The target was sarcolemmal membrane-associated protein from a gastropod, and the sequence used may represent a single domain of it. Its binding site combined a group of polar and basic loops with a β-strand available for backbone pairing and an adjoining hydrophobic patch.

Target sequence: MVEGEDKIRSTMSALAILSCRPNSHPFQERHISLHEAVKIGRSVARARPSISNGIFDCKVLSRHHAMLWYEAGKFYLQDTKSSNGTFVNNQRLCKGGEESPAREIFSGDLIQFGVEVMENNRRGEKITHGCIIANITLYHQDGREAKPA

Starting design, a 65-residue minibinder: QEFPIEEFINEDDDNVLNQLLRRFLREIRSGEISEDDEDRPIMVRLPNIIIEFDPKGGKAYITPQ

Modelled complex:
């Protein structure tokens, strides 16, 4: 059984933690190793949510929504042609259906995937489809937190 | 401000908003929406704006919040 620092500090990997905000569609807190680029997207049969990935049971997300990665000591988020958008600190990264430039991100940033959609069914019942809203915490390979300069 | 609904359906994405908007367009084009039907807009909340999709007019309206 491995305990202690090995679970917090990957010997080869930076770490991203996505913590669920109160107004988000609910999700279990994510602890994602960035040993390779990580896809963010809506769950499908062959890609299910887990504590270690960026897949969500969230109907407003695109299947291929965004990409999160660590490169040359920096953390990046990119919208990969999502329909409903990716937002960093309430700023949309690009228009729907476009791939954004890579955006450098930092611990404490507010990340939103998708948008809240409200509809009424034929019986007049209000249906709300929530989006993913998270605070992100980012750790370098040496365990230091990635804070803005 | 007013935009055609088609501007918000821009790919082969099957997320719930695109499904709802495609249904609206189908109903508009087929003539299945009448003036007697109750108004059932779709509302979308972004961080700084609200978008309302009106199926009867095939238009989207953007409002700051």
């Amino acid at each position: 059984m491995v305990e202690g620092e090995d679970k917090i500090r990957s010997t080869m990997s930076a770490l991203a933690i996505l913590s669920c905000r109160p107004n988000s569609h609910p999700f279990q807190e994510r602890h994602i190793s960035l040993h390779e680029a990580v896809k963010i997207g809506r769950s499908v049969a062959r890609a299910r949510p887990s504590i270690s990935n960026g897949i969500f049971d969230c109907k407003v997300l695109s299947r291929h929504h965004a990409m999160l990665w660590y490169e040359a000591g920096k953390f990046y988020l990119q919208d990969t042609k999502s329909s409903n958008g990716t937002f960093v600190n309430n700023q949309r990264l690009c228009k729907g259906g476009e791939e954004s430039p890579a955006r450098e991100i930092f611990s404490g940033d507010l990340i939103q995937f998708g948008v809240e959609v409200m509809e009424n069914n034929r019986r007049g019942e209000k249906i709300t489809h929530g989006c993913i809203i998270a605070n992100i915490t980012l750790y370098h390979q040496d365990g230091r937190e990635a804070k803005p300069a | 401000q007013e935009f055609p609904i088609e501007e918000f359906i821009n790919e082969d994405d099957d997320n719930v908003l695109n499904q709802l908007l495609r249904r609206f367009l189908r109903e508009i084009r087929s003539g299945e929406i009448s003036e007697d039907d109750e108004d059932r807009p779709i509302m979308v909340r972004l961080p700084n704006i609200i978008i309302e999709f009106d199926p009867k007019g095939g238009k989207a309206y953007i409002t700051p919040q």

All structures and binding outcomes described here came from computation, not from experiment.

In the starting design, a binder loop met the target loops: Asp13 hydrogen-bonded to target Ser62 and Ser83, Asp14 formed salt bridges with target Arg42 and Arg63, and Asn15 hydrogen-bonded to target Asn84. The binder helix contributed Val16, Leu17 and Leu20. The binder's second strand, at Met43 to Arg45, ran alongside target Val115 to Met118, and binder Leu46 and Pro47 rested on target Phe87. Each variant was built from, and compared with, the current lead, initially this design.

The replacement D12E left computed binding about the same. Binder Asp12, in a loop, had no persistent target contact, and the longer glutamate only grazed target Arg63. Binder Arg45 also gained contact with target Met118. The extra reach toward a positive residue produced no salt bridge, and the replacement was not kept.

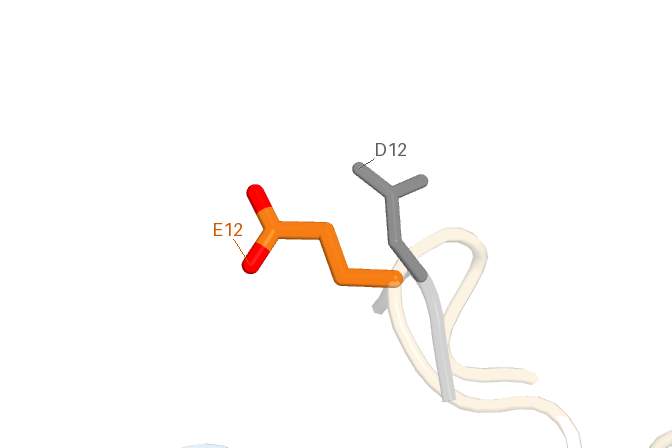
Close-up of D12E, with the old side chain gray and the new one orange; target residues, blue in other close-ups, were too distant to draw. Here and below, any dashes link polar atoms that lie close in one sampled model; the text follows the consensus of the predictions, so the two can differ.

With P41V, computed binding was essentially unchanged. Pro41, in the binder's second strand, lay at the margin of target Met118 and Glu119, and valine extended this faint contact to target Asn120. A backbone hydrogen bond also appeared from binder Asp39 to Asn120, without evident benefit, so proline stayed.

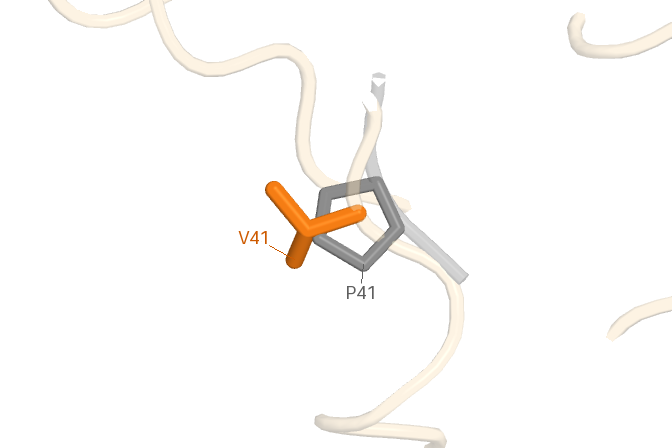
Close-up of P41V, with no target residue near enough to draw.

L20E sent computed binding sharply down. Leu20 of the binder helix had lain against target Glu119, and the replacement put a second carboxylate beside that acidic side chain. Charge repulsion and lost packing probably both contributed. Added contact between binder Arg45 and target Met118 did not compensate, and leucine was retained.

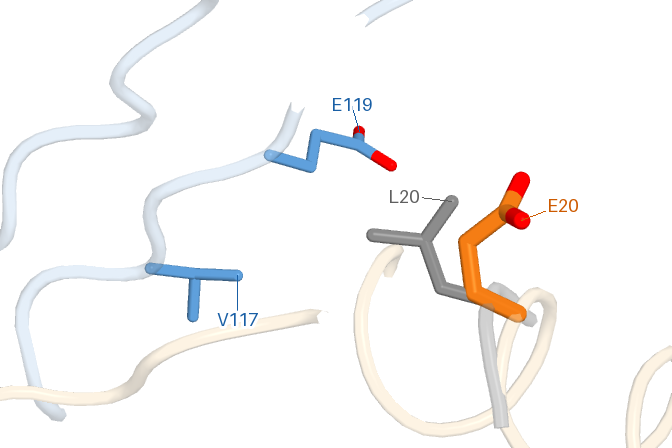
L20E beside target Val117 and Glu119.

Computed binding held steady in the M43L variant. Like methionine, leucine at this binder strand position formed a main-chain hydrogen bond with target Met118 and packed against it. Backbone pairing does not require one particular side chain, and either hydrophobic residue seemed adequate for the packing. The current lead was unchanged.

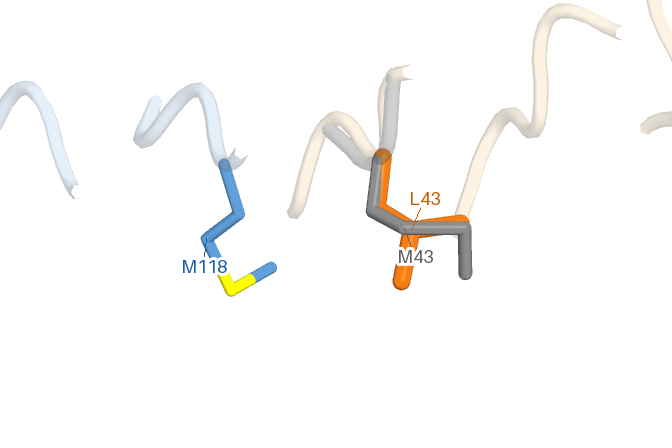
M43L next to target Met118.

After the replacement N15H, computed binding fell steeply. In the binder loop, Asn15 had contacted target Val60 and hydrogen-bonded to target Asn84. Histidine gave up both, instead packing against and hydrogen-bonding to target Ser83, while binder Arg45 picked up target Met118. The bulkier ring apparently could not sit where the amide had, and it was discarded.

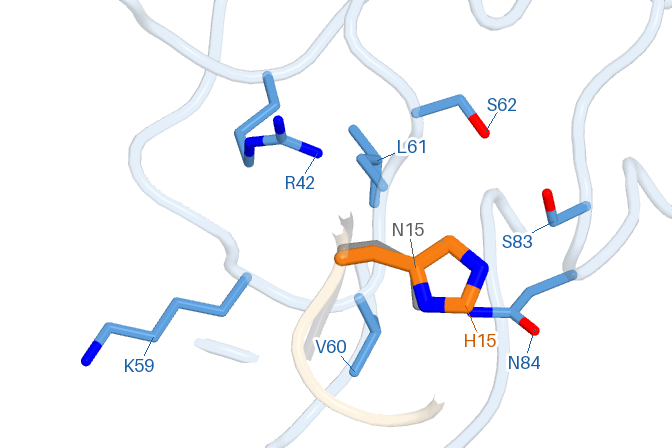
N15H among target loop residues including Val60, Ser83 and Asn84.

A variant combining D13M, P41K and V44T lowered computed binding and was set aside. Methionine at binder loop position 13 lost the hydrogen bonds to target Ser62 and Ser83, although binder Asp12 took them over, and binder Asn15 came away from target Val60. In the binder strand, Lys41 remained peripheral, while Thr44 preserved contact with target Val115 and Val117 but brought a hydroxyl to that nonpolar surface. Either the rearranged loop or the added polarity could have been responsible; the replacements were not separated.

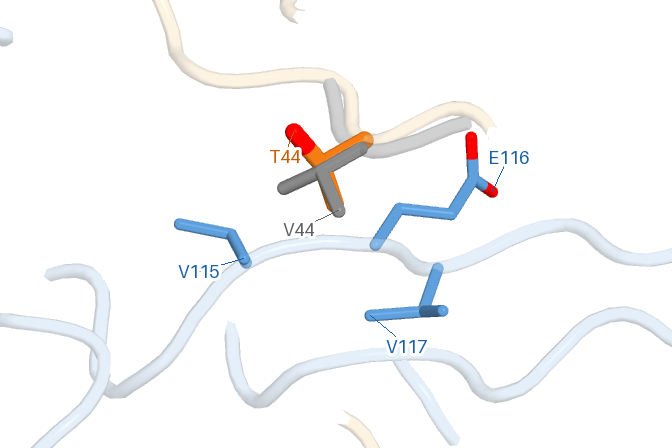
V44T with target Val115, Glu116 and Val117.

R45H caused a large drop in computed binding. Binder Arg45 had held target Glu116 through both a main-chain hydrogen bond and a salt bridge. Histidine, shorter and mostly uncharged, kept neither and simply leaned on target Met118. This suggested that the long cationic side chain also helped support the strand pairing, and arginine stayed.

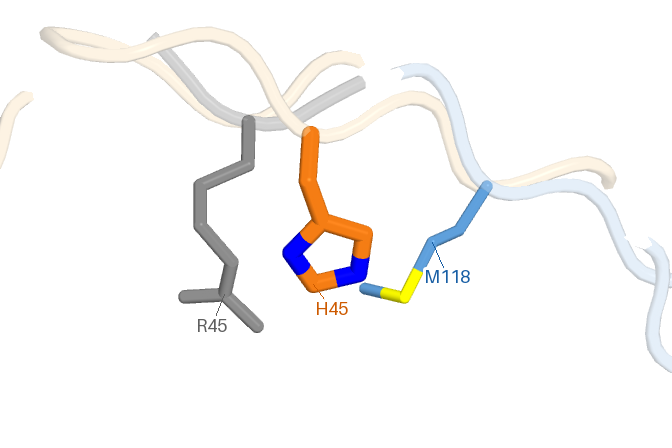
R45H near target Met118, with the old binder superimposed on the new pose.

With N15D, computed binding went up, and this variant became the current lead. Aspartate preserved the binder loop's contact with target Val60 and its hydrogen bond to target Asn84, so the contacts alone did not explain the gain. Plausibly, it kept the shape of asparagine while adding a negative charge suited to a region containing target Arg42 and Lys59.

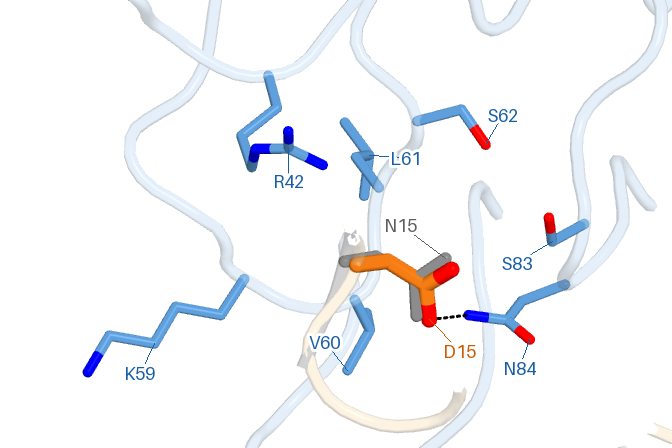
N15D with surrounding target residues, including Arg42, Lys59, Val60 and Asn84.

P41V, now made alongside Asp15, had no appreciable effect on computed binding. The strand valine again only brushed target Met118, Glu119 and Asn120. The backbone of binder Asp39 bonded to target Asn120, and binder Leu17 reached target Asn84, but these additions brought no clear advantage and the variant was not adopted.

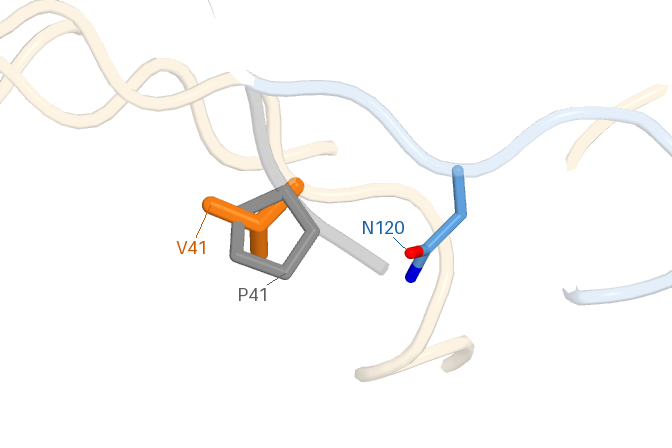
P41V beside target Asn120.

The L46P variant showed little change in computed binding. In the loop after the binder's second strand, proline covered target Phe87 and Val115 as leucine had, and binder Arg45 added packing against target Glu116. A compact nonpolar ring appeared sufficient here, despite its constraint on the backbone. Leucine remained in the current lead.

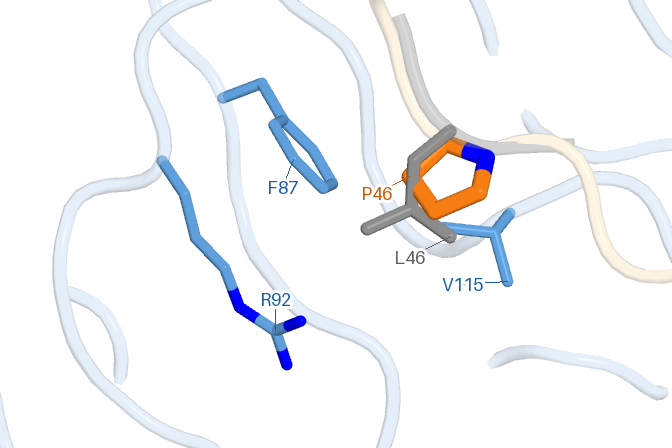
L46P with target Phe87, Arg92 and Val115.

D15I drove computed binding far down. Isoleucine lost the packing against target Val60 and the hydrogen bond to target Asn84, leaving only glancing contacts with the target loops. Binder Asp13 also stopped packing against target Ser62, and binder Asn18 lost a hydrogen bond to target Ser83. A branched hydrocarbon probably disturbed this polar network, and a new salt bridge from binder Glu27 to target Arg122 did not rescue the variant.

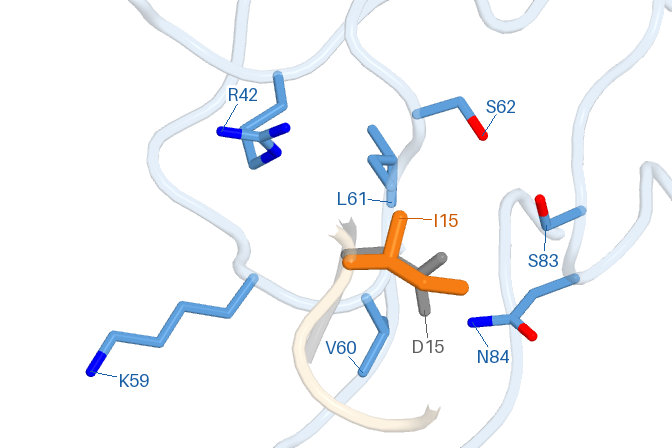
D15I amid target residues including Val60, Ser62, Ser83 and Asn84.

At the same position, D15T reduced computed binding, though less severely. Threonine still contacted target Val60 but made no hydrogen bond to target Asn84. Binder Val16 lost its contact with Val60, and binder Asn18 its bond to target Ser83. Histidine, isoleucine and threonine had thus all forfeited the Asn84 bond, pointing to a preference for the geometry shared by aspartate and asparagine. Asp15 was retained.

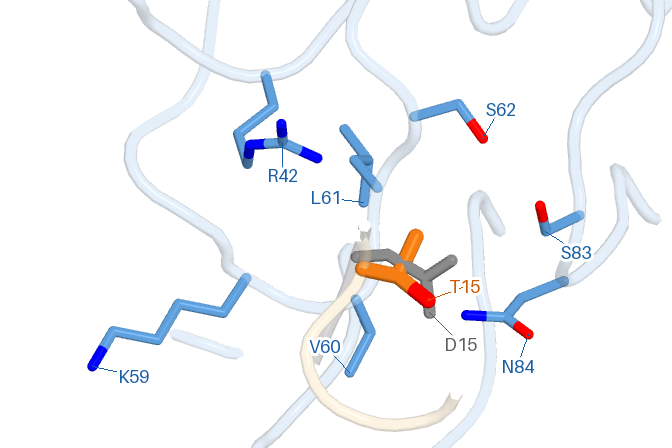
D15T with nearby target residues, including Val60, Ser83 and Asn84.

For V44G, computed binding dropped substantially, and the replacement was rejected. Val44 of the binder strand had rested on target Val115, whereas the variant could not be placed reliably on the target, leaving its contacts unknown. Glycine removes the hydrophobic side chain and favors strands much less than valine, so both packing and backbone pairing may have suffered.

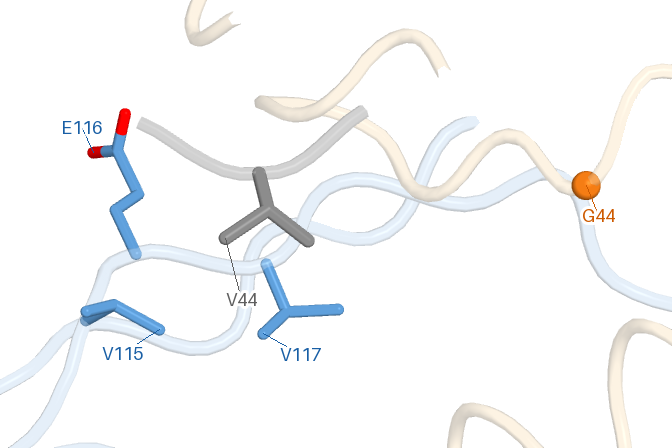
V44G superimposed on the earlier design's pose, with target Val115, Glu116 and Val117.

Together, N10Q, R26P and R40Q brought computed binding down. In the binder loops, Gln10 touched target Ser83 without the hydrogen bond that Asn10 had made, and Gln40 settled against target Asn120, which Arg40 had only skimmed. Binder position 26 had no stable target contact before or after, but proline there may have distorted the helix. No single replacement could be blamed, and none was kept.

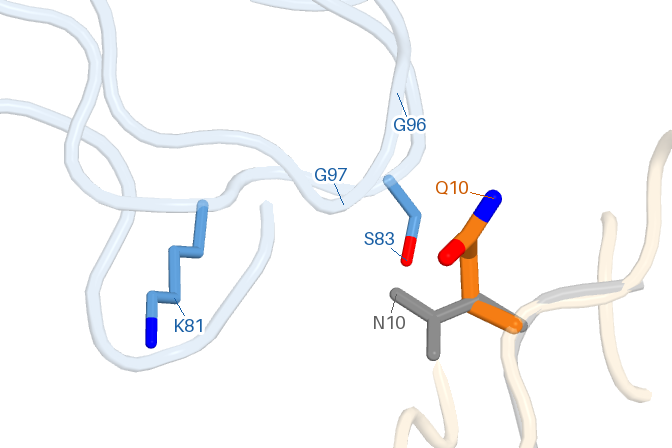
N10Q near target Lys81, Ser83, Gly96 and Gly97.

R40K alone left computed binding roughly level. Lysine in this binder loop packed against target Asn120, whereas arginine had made only slight contact with target Asn120 and Gly124. The positive charge was conserved and the closer contact seemed to matter little, so the current lead kept arginine.

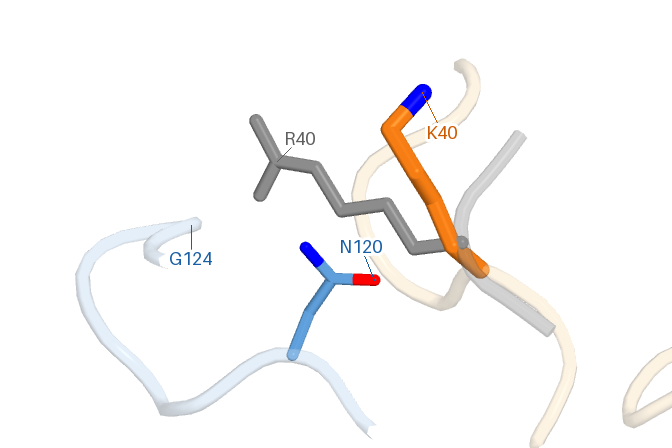
R40K with target Asn120 and Gly124.

The combination of E38P, P41V and D54R raised computed binding, and all three entered the current lead. Binder Val41 now formed a main-chain hydrogen bond with target Asn120, extending the strand pairing; unlike proline, valine has a backbone NH to offer. Binder Asp39 gained a backbone bond to Asn120, binder Leu17 contacted target Asn84, and binder Glu27 formed a salt bridge with target Arg122.

Neither binder position 38, in a loop, nor 54, in the third strand, had a lasting target contact before or after. Because P41V alone had been neutral, at least one of these replacements appeared to contribute indirectly. Pro38 might have stiffened the approach to the strand, but its effect was not isolated.

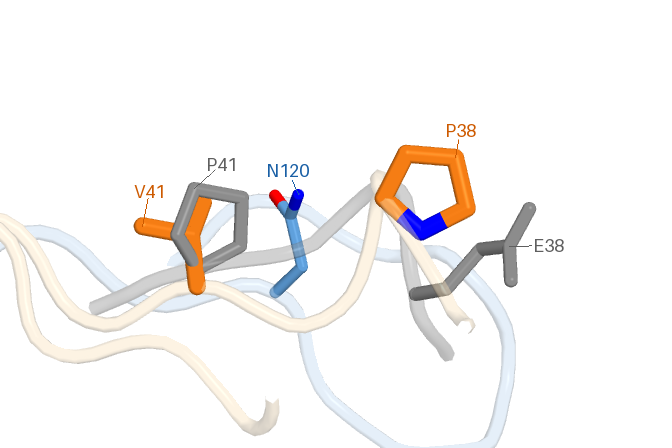
P41V and E38P, shown with target Asn120.

When N10L, L20N and E27Y were introduced together, computed binding went down markedly. Binder Leu10 lost the hydrogen bond to target Ser83, and in the helix, Asn20 scarcely reached target Glu119 while Tyr27 gave up the salt bridge to target Arg122. Binder Asp13 also detached from target Ser62, and binder Asp15 from target Val60. The result was consistent with a need for leucine's packing at position 20, although the other replacements prevented a firm attribution. The variant was dropped.

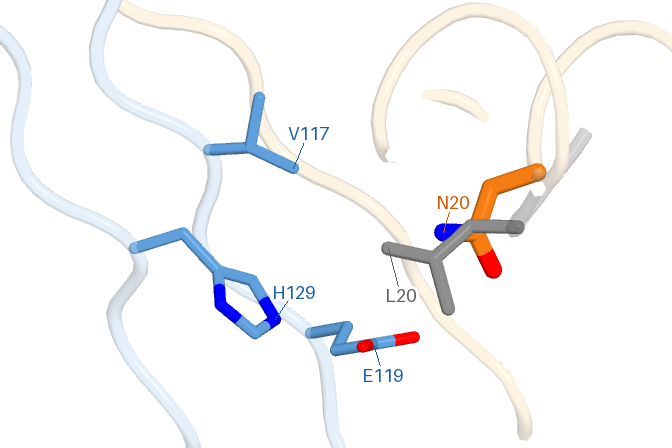
L20N with target Val117, Glu119 and His129.

E27L made no real difference to computed binding and was not carried forward. Leucine at this binder helix position abolished the salt bridge with target Arg122 and found no steady partner, while binder Arg45 lost contact with target Met118. The bridge therefore seemed dispensable, as exposed ion pairs often are, and its loss was unlikely by itself to explain the preceding variant's decline.

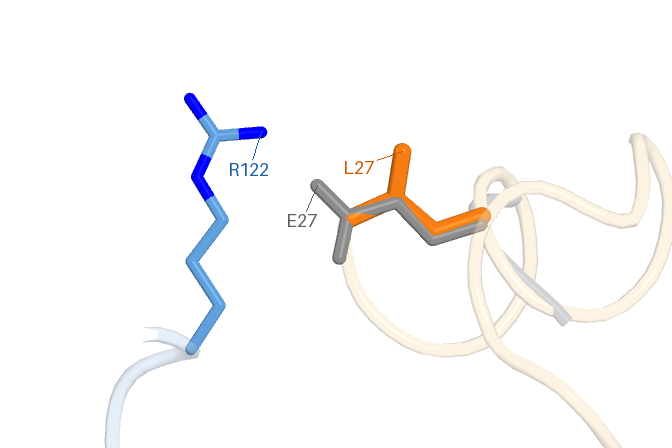
E27L beside target Arg122.

The best design overall carried N15D, E38P, P41V and D54R. Its computed binding was far above that of the starting design, and its interface was predicted with confidence.

Final sequence: QEFPIEEFINEDDDDVLNQLLRRFLREIRSGEISEDDPDRVIMVRLPNIIIEFRPKGGKAYITPQ

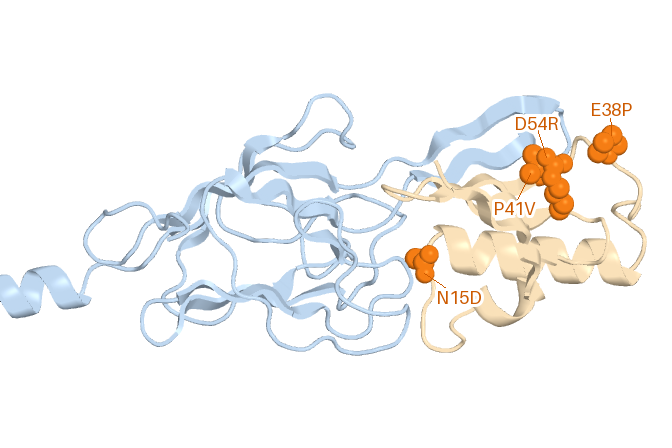
The whole final complex, with the target pale blue, the binder pale orange and the side chains that differ from the start as orange spheres.

At the target's basic loops, the predictions favored a binder loop of short polar and acidic residues. Aspartate was the best residue tried at binder position 15, where it bonded to target Asn84; asparagine came next, threonine was poorer than aspartate, and histidine and isoleucine were strongly disfavored. Binder Asn10, Asp13 and Asn18 supplied hydrogen bonds to the target serines, and binder Asp14 paired with target Arg42 and Arg63, although none was varied alone. In the binder helix, nonpolar Val16, Leu17 and Leu20 provided packing, and an acid at position 20, facing target Glu119, was to be avoided.

Along the target strand, the predictions favored backbone pairing from binder positions 41, 43 and 45 to target Asn120, Met118 and Glu116, with valine at 41 appearing in an improved design only in company with Pro38 and Arg54. Binder position 44 called for a hydrophobic strand-forming residue such as valine rather than glycine, and position 45 for a long, positive arginine rather than histidine. There was more latitude elsewhere in the binder: methionine or leucine served at 43, leucine or proline at 46, and the single replacements at 12, 27 and 40 hardly moved computed binding.